The starting design was a nanobody that sat against the strands and neighbouring loops of a bacterial SMI1/KNR4 family protein. All structures and binding outcomes described here were computed, and none was tested by experiment.

Target sequence: MNVPEEYRRFACREYFEDGWSTRGHFDEASQTLVIVPLEHSCVTDETNFFAIGRSGVGGIDFGYRADHEGLWAYHPIDQEFQFMAPTVAALVEGWCTGKLSV

Starting nanobody: QVQLQESGGGLVQPGGSLRLSCAASGFDDNDDLWSWVRQAPGEGREWVSSIAIMWSIAWYADSVKGRFTIARDNVKNTLYLLMDSLKSDDTAVYYCAKTPRRTTIYGDDYWGQGTQVTVSS

Numbering runs sequentially along each chain, without an antibody scheme. In the binder's CDR3, R101 and T103 paired backbone to backbone with target F83 and F81, while R102 reached target D78 and E80. Binder L33 in CDR1 also rested on target F83, and binder W47 and W59 lay against target P86. Every edit was made on the binder, starting from the parent sequence, meaning the best design so far.

## Mutant 1

The edits were R to L at position 102 and T to Y at position 104. R102 had formed salt bridges with target D78 and E80, and the T104 backbone had hydrogen-bonded to target R65. Owing to these edits, the predicted complex weakened greatly. No reliable pose emerged, perhaps partly because leucine cannot pair with acidic side chains.

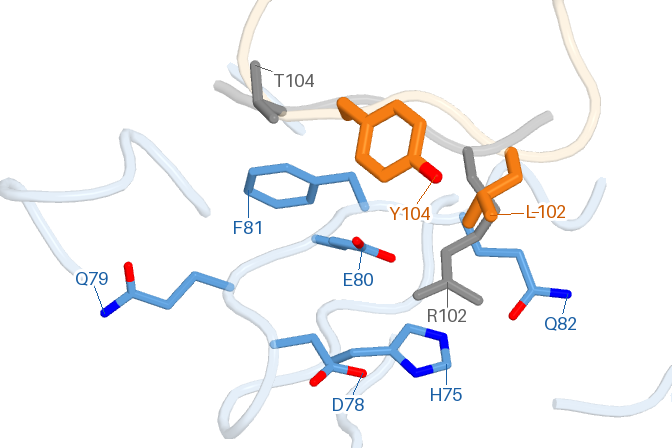
R to L at position 102 and T to Y at position 104, with old side chains gray, new ones orange, and target residues including D78 and E80 blue. The close-ups each come from a single predicted structure, whose polar contacts are dashed; the description keeps to bonds found in a majority of the models.

## Mutant 2

This mutant combined T to P at position 104 with I to P at position 105. T104 had bonded to target R65, and I105 had leaned on target T47 and F81. Introducing the pair brought a decline in predicted binding. The pose became uncertain, and consecutive prolines may have restricted the loop too much.

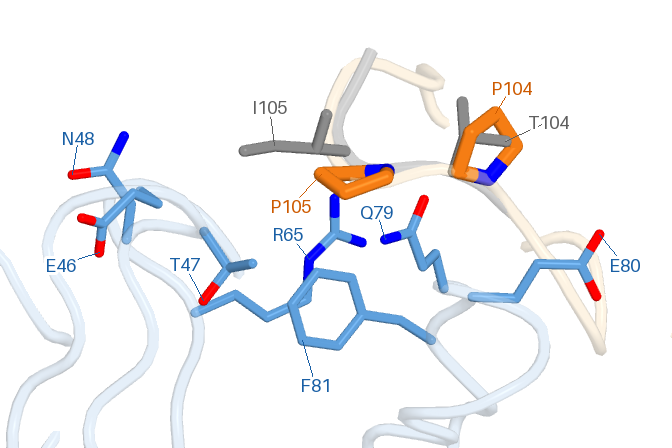
T to P at position 104 and I to P at position 105, near target T47, R65 and F81.

## Mutant 3

Here R to L at position 101 accompanied I to P at position 105. R101 had paired with the backbone of target F83, and I105 had touched target T47 and F81. The mutant gave a predicted affinity gain and became the parent sequence.

L101 kept the backbone bond and added nonpolar contact with target F83. P105 stayed against target F81, and both its backbone and that of binder G107 bonded to target R65, although binder W59 left target A90. Leucine plausibly suited the aromatic surface, and a single proline may have steadied the loop, but neither edit was tested alone.

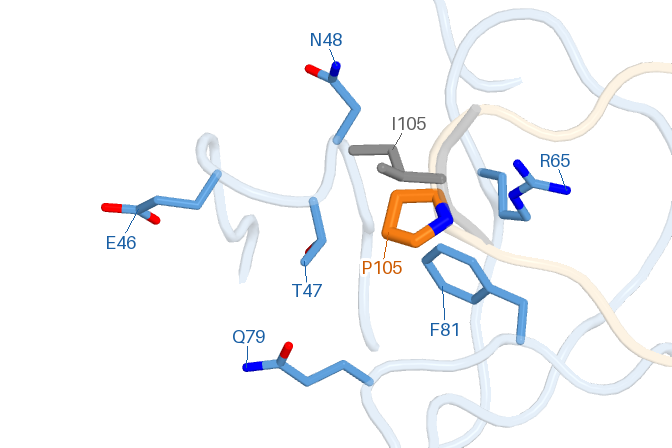
I to P at position 105, beside target T47, R65 and F81.

## Mutant 4

The edits were W to L at position 59, which had covered target P86, and P to F at position 105, which had met target R65 and F81. With these changes, the modelled complex weakened sharply. The binder could not be placed reliably. Leucine offers less surface than tryptophan, and phenylalanine lacks proline's backbone constraint, so either could have contributed.

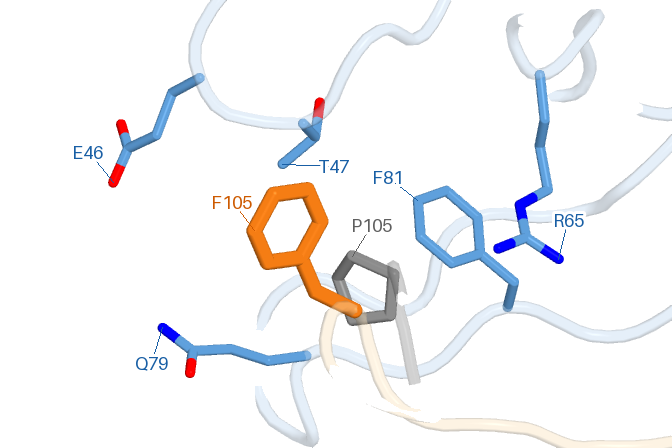
P to F at position 105, with target T47, R65 and F81.

## Mutant 5

This mutant carried W to F at position 55, L to Y at position 101 and T to S at position 103. W55 had touched target L100, while L101 and T103 had paired with target F83 and F81. Introducing them produced a steep decline in predicted binding and no dependable pose. Threonine favours an extended backbone more than serine does, so the pairing may have suffered.

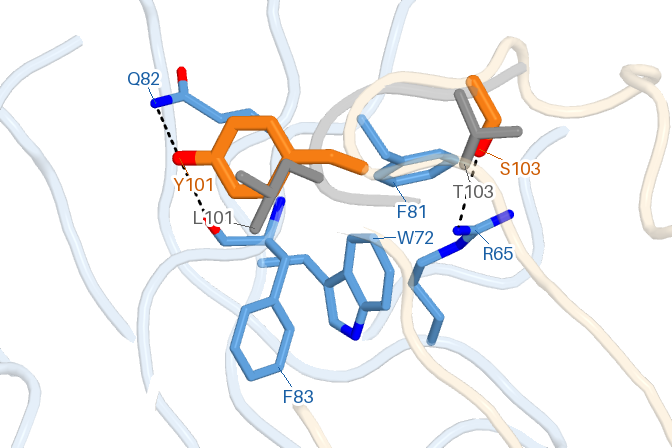
L to Y at position 101 and T to S at position 103, along target F81, Q82 and F83.

## Mutant 6

The edits were I to L at position 57, G to D at position 107 and D to K at position 108. I57 had lacked a steady partner, the G107 backbone had bonded to target R65 and H68, and D108 had grazed that histidine. The result was a predicted affinity loss. Placement was uncertain, possibly because the loop needed glycine's backbone freedom.

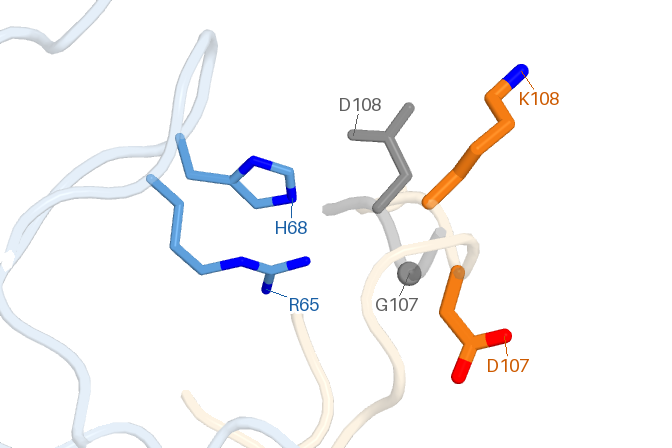
G to D at position 107 and D to K at position 108, near target R65 and H68.

## Mutant 7

This mutant joined W to N at position 55, T to F at position 99 and D to R at position 108. The old residues had touched target L100, W72 and, faintly, H68, respectively. Owing to the combination, the predicted complex weakened greatly, leaving no trustworthy pose. Phenylalanine may have crowded target W72, and arginine may have been unwelcome near target R65.

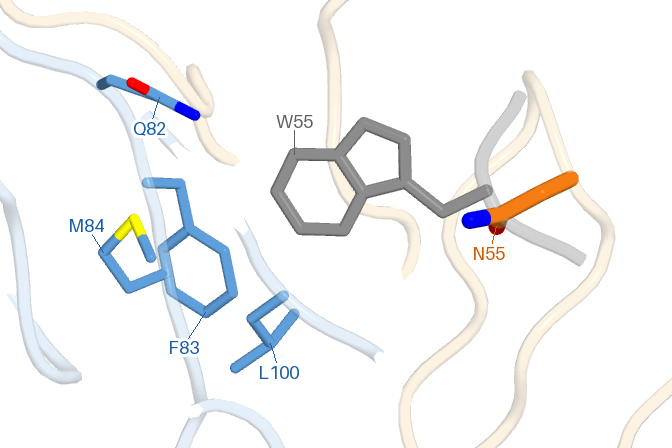
W to N at position 55, overlaid on the parent's pose with target F83, M84 and L100.

## Mutant 8

The edits were L to V at position 33, T to G at position 99 and T to S at position 104. L33 had rested on target F83 and T99 on target W72, while T104 had skimmed target R65, Q79 and F81. Introducing them brought a large decline in computed binding. The pose was unresolved, and shrinking all three side chains may have removed too much support.

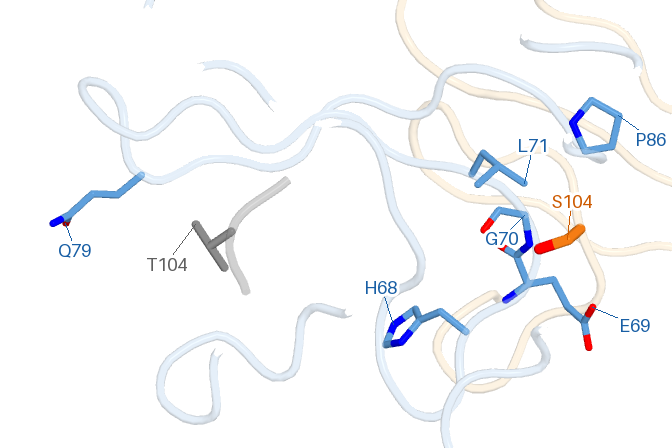
T to S at position 104, overlaid on the parent's pose with target H68, E69 and Q79.

## Mutant 9

This mutant had L to D at position 101, P to T at position 105 and D to I at position 109. L101 had engaged target F83, P105 target R65 and F81, and D109 target H68. A large predicted affinity loss followed, without a credible placement. One likely cost was putting a charge where leucine had covered an aromatic ring.

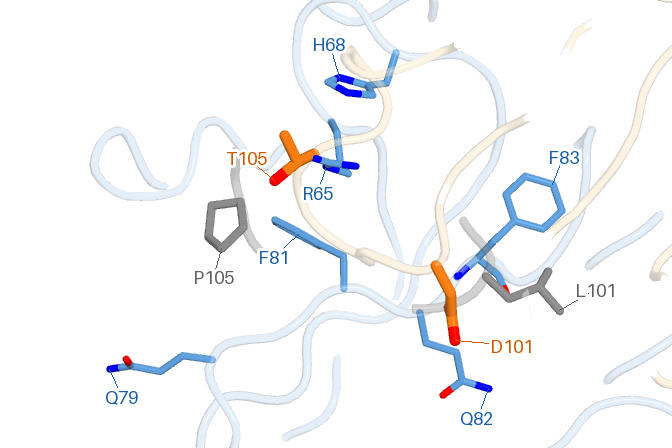
L to D at position 101 and P to T at position 105, overlaid on the parent's pose with target R65, F81 and F83.

## Mutant 10

The edits were P to I at position 100, L to F at position 101 and D to N at position 108. P100 had brushed target W72 and F83, L101 had held target F83, and D108 had grazed target H68. Under these edits, the modelled complex became much weaker and its geometry uncertain. Losing proline or adding bulk may have disturbed the backbone pairing.

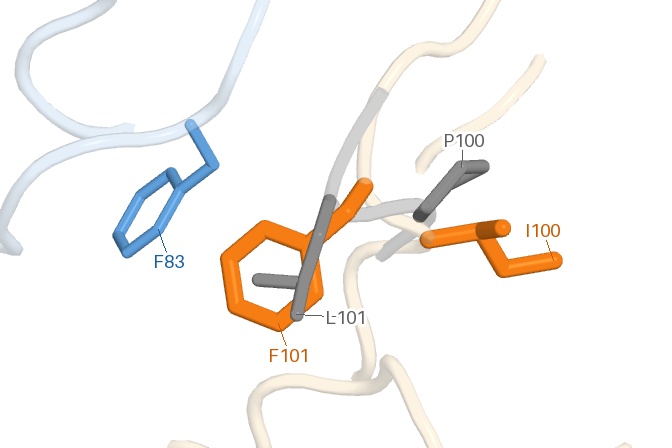
P to I at position 100 and L to F at position 101, beside target F83.

## Mutant 11

This mutant combined I to D at position 57, R to F at position 102 and P to E at position 105. I57 had made no lasting contact, R102 had engaged target H75, D78, E80 and Q82, and P105 had met target R65 and F81. Introducing the set caused a steep fall in predicted binding. No pose was convincing, and removing the arginine's salt bridges was a plausible contributor.

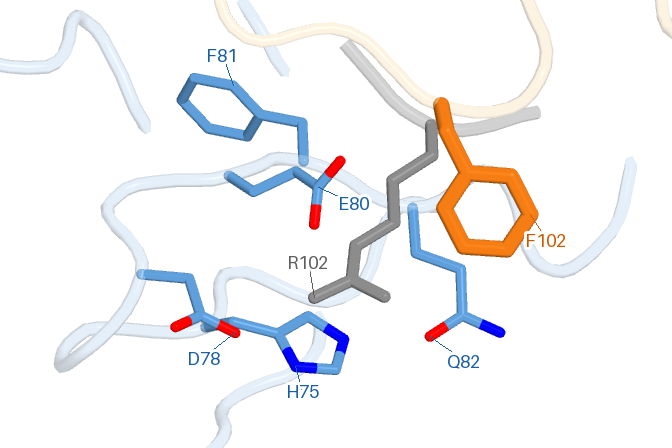
R to F at position 102, among target H75, D78, E80 and Q82.

## Mutant 12

The edits were L to V at position 33, W to N at position 55 and T to E at position 99. The old residues had lain against target F83, L100 and W72, respectively. The mutant gave a large predicted affinity gain and became the parent sequence.

E99 kept contact with target W72 while adding a salt bridge to target R65 and a hydrogen bond to target H68. V33 still touched target F83, and N55 had no steady partner. Binder S50, W59 and P105 gained contacts with target P86, F83 and T47, respectively, while the bonds from R102 to target D78 and from P105 to target R65 disappeared.

Glutamate complementing the target's arginine and histidine was the likeliest explanation. The other two edits had each appeared in a losing mutant, but with different companions, so their share remained unknown.

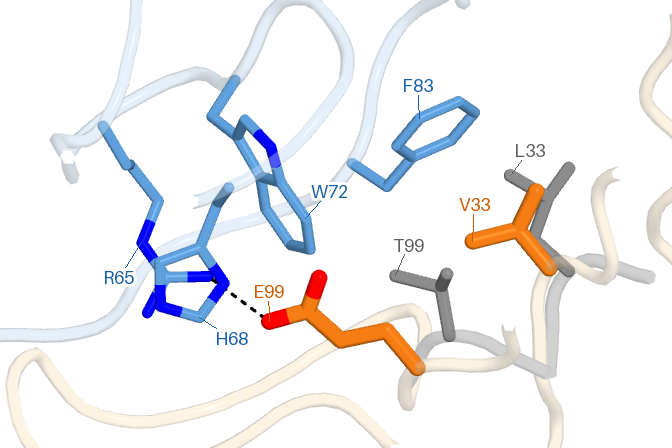
T to E at position 99 and L to V at position 33, with target R65, H68, W72 and F83.

## Mutant 13

This mutant paired T to E at position 104 with D to H at position 109. The T104 backbone had bonded to target R65, and D109 had skimmed target D67 and H68. Owing to the pair, the predicted complex weakened greatly.

H109 gained a hydrogen bond to the backbone of target D67, but E104 only grazed target R65, and binder G107 also lost its bond to that arginine. Those backbone bonds probably mattered more than the new contact.

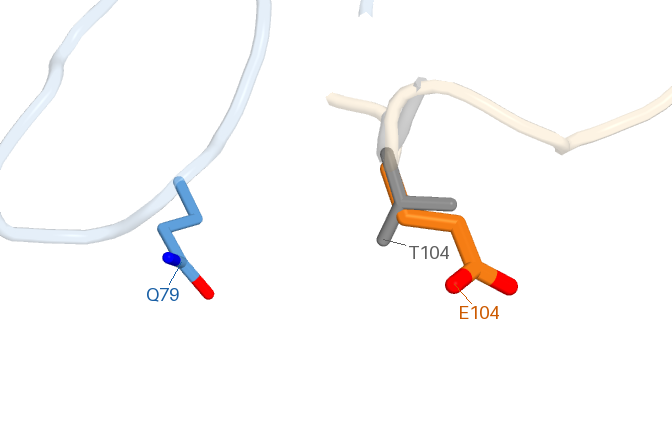
T to E at position 104, near target Q79.

## Mutant 14

The edits were V to M at position 33, which had touched target F83, and G to Q at position 107, whose backbone had bonded to target R65. Introducing them led to a large decline in predicted binding.

M33 reached both target W72 and F83, but Q107 held no steady contact. Binder W47 traded target P86 and T87 for E69, and binder S50 left target P86. The longer methionine may have displaced this face, or replacing glycine may have reshaped the loop.

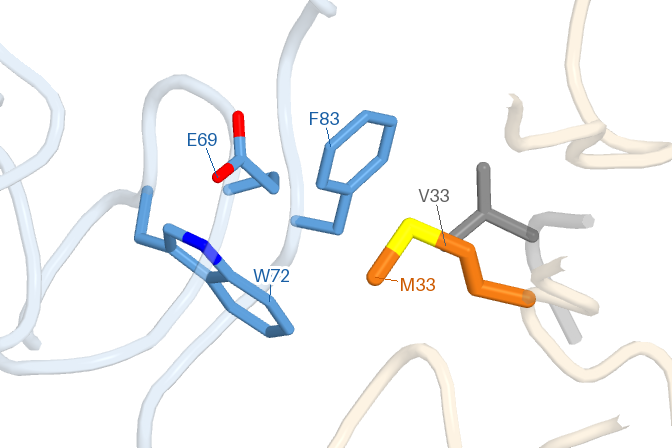
V to M at position 33, with target E69, W72 and F83.

## Mutant 15

This mutant carried E to A at position 99 and R to N at position 102. The old residues had formed salt bridges with target R65 and E80, respectively. The outcome was a large predicted affinity loss. No reliable pose remained, plausibly because both charge pairs were removed together.

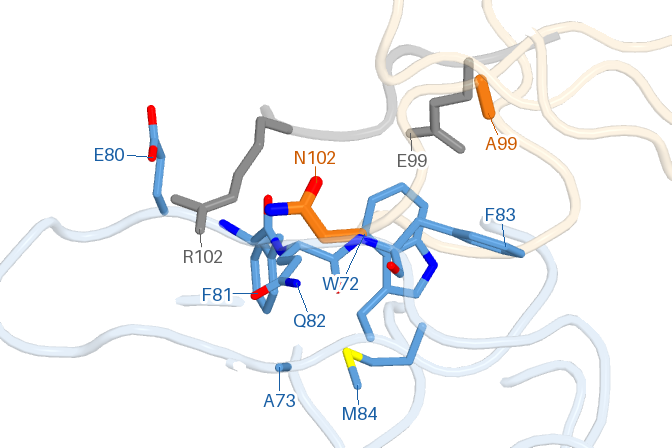
E to A at position 99 and R to N at position 102, overlaid on the parent's pose with target W72, E80 and Q82.

## Mutant 16

The edits were R to K at position 102, G to F at position 107 and D to H at position 109. R102 had paired with target E80, G107 had bonded to target R65, and D109 had brushed target D67 and H68. Because of these edits, the modelled complex weakened sharply.

The binder shifted. K102 touched target E80 without a salt bridge, H109 lay on target H68, and neither F107 nor T104 bonded to target R65. Keeping a positive charge at position 102 was apparently insufficient in this altered loop.

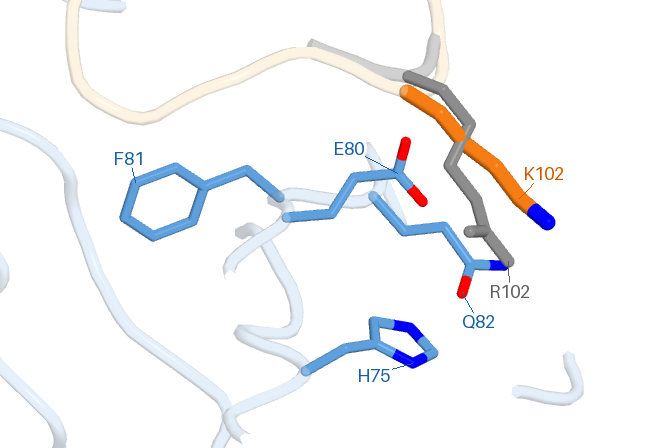
R to K at position 102, beside target H75, E80 and Q82.

## Mutant 17

This mutant combined P to Y at position 100, which had grazed target W72, with L to F at position 101, which had held target F83. Introducing both brought a steep decline in predicted binding. The placement was doubtful, leaving no contacts to explain it, though adjacent aromatic rings may have crowded the loop.

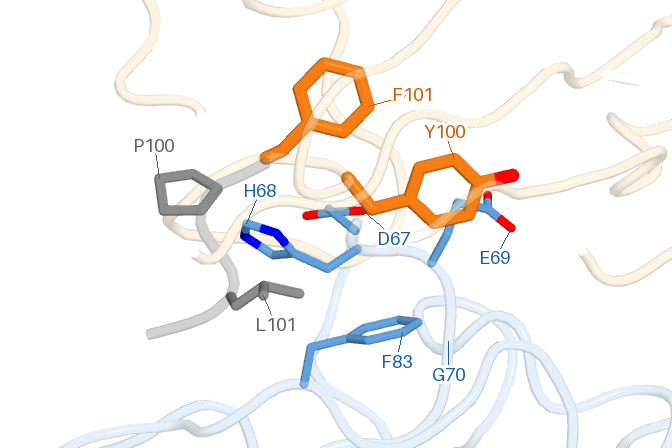
P to Y at position 100 and L to F at position 101, overlaid on the parent's pose with target H68, E69 and F83.

## What the target wanted

The best design was mutant 12, with far better predicted binding than the start. It carried L to V at position 33, W to N at position 55, T to E at position 99, R to L at position 101 and I to P at position 105.

Final nanobody: QVQLQESGGGLVQPGGSLRLSCAASGFDDNDDVWSWVRQAPGEGREWVSSIAIMNSIAWYADSVKGRFTIARDNVKNTLYLLMDSLKSDDTAVYYCAKEPLRTTPYGDDYWGQGTQVTVSS

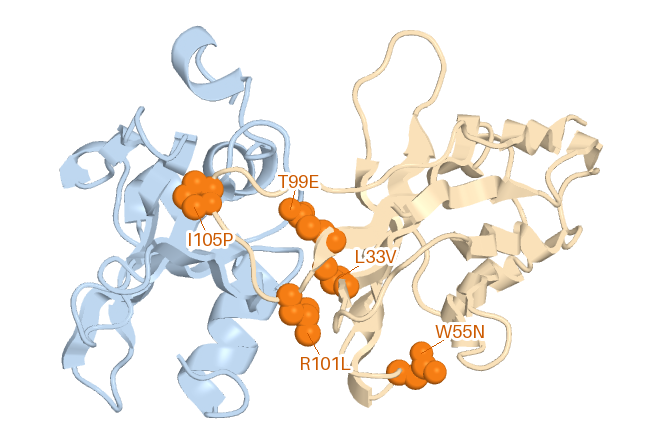
The final complex, with the target pale blue, the binder pale orange and side chains that differ from the start as orange spheres.

The predictions favoured a CDR3 whose positions 101 and 103 paired with the backbone of target F83 and F81. Modest nonpolar side chains, binder V33, L101 and P105, covered those two rings. Complementary charges lay alongside, with binder E99 facing target R65 and H68, and binder R102 facing target E80. The backbones of binder T104 and G107 also held target R65, while binder W47, S50 and W59 gathered around target P86.

The predictions disfavoured mutants that replaced R102, T104 or G107, put an aromatic or acidic residue at position 101, or gave up proline at position 100 or 105. Because edits always came in groups, these were patterns rather than isolated effects. Extra contacts elsewhere did not rescue predicted binding when the backbone bonds to target R65 were lost from position 107.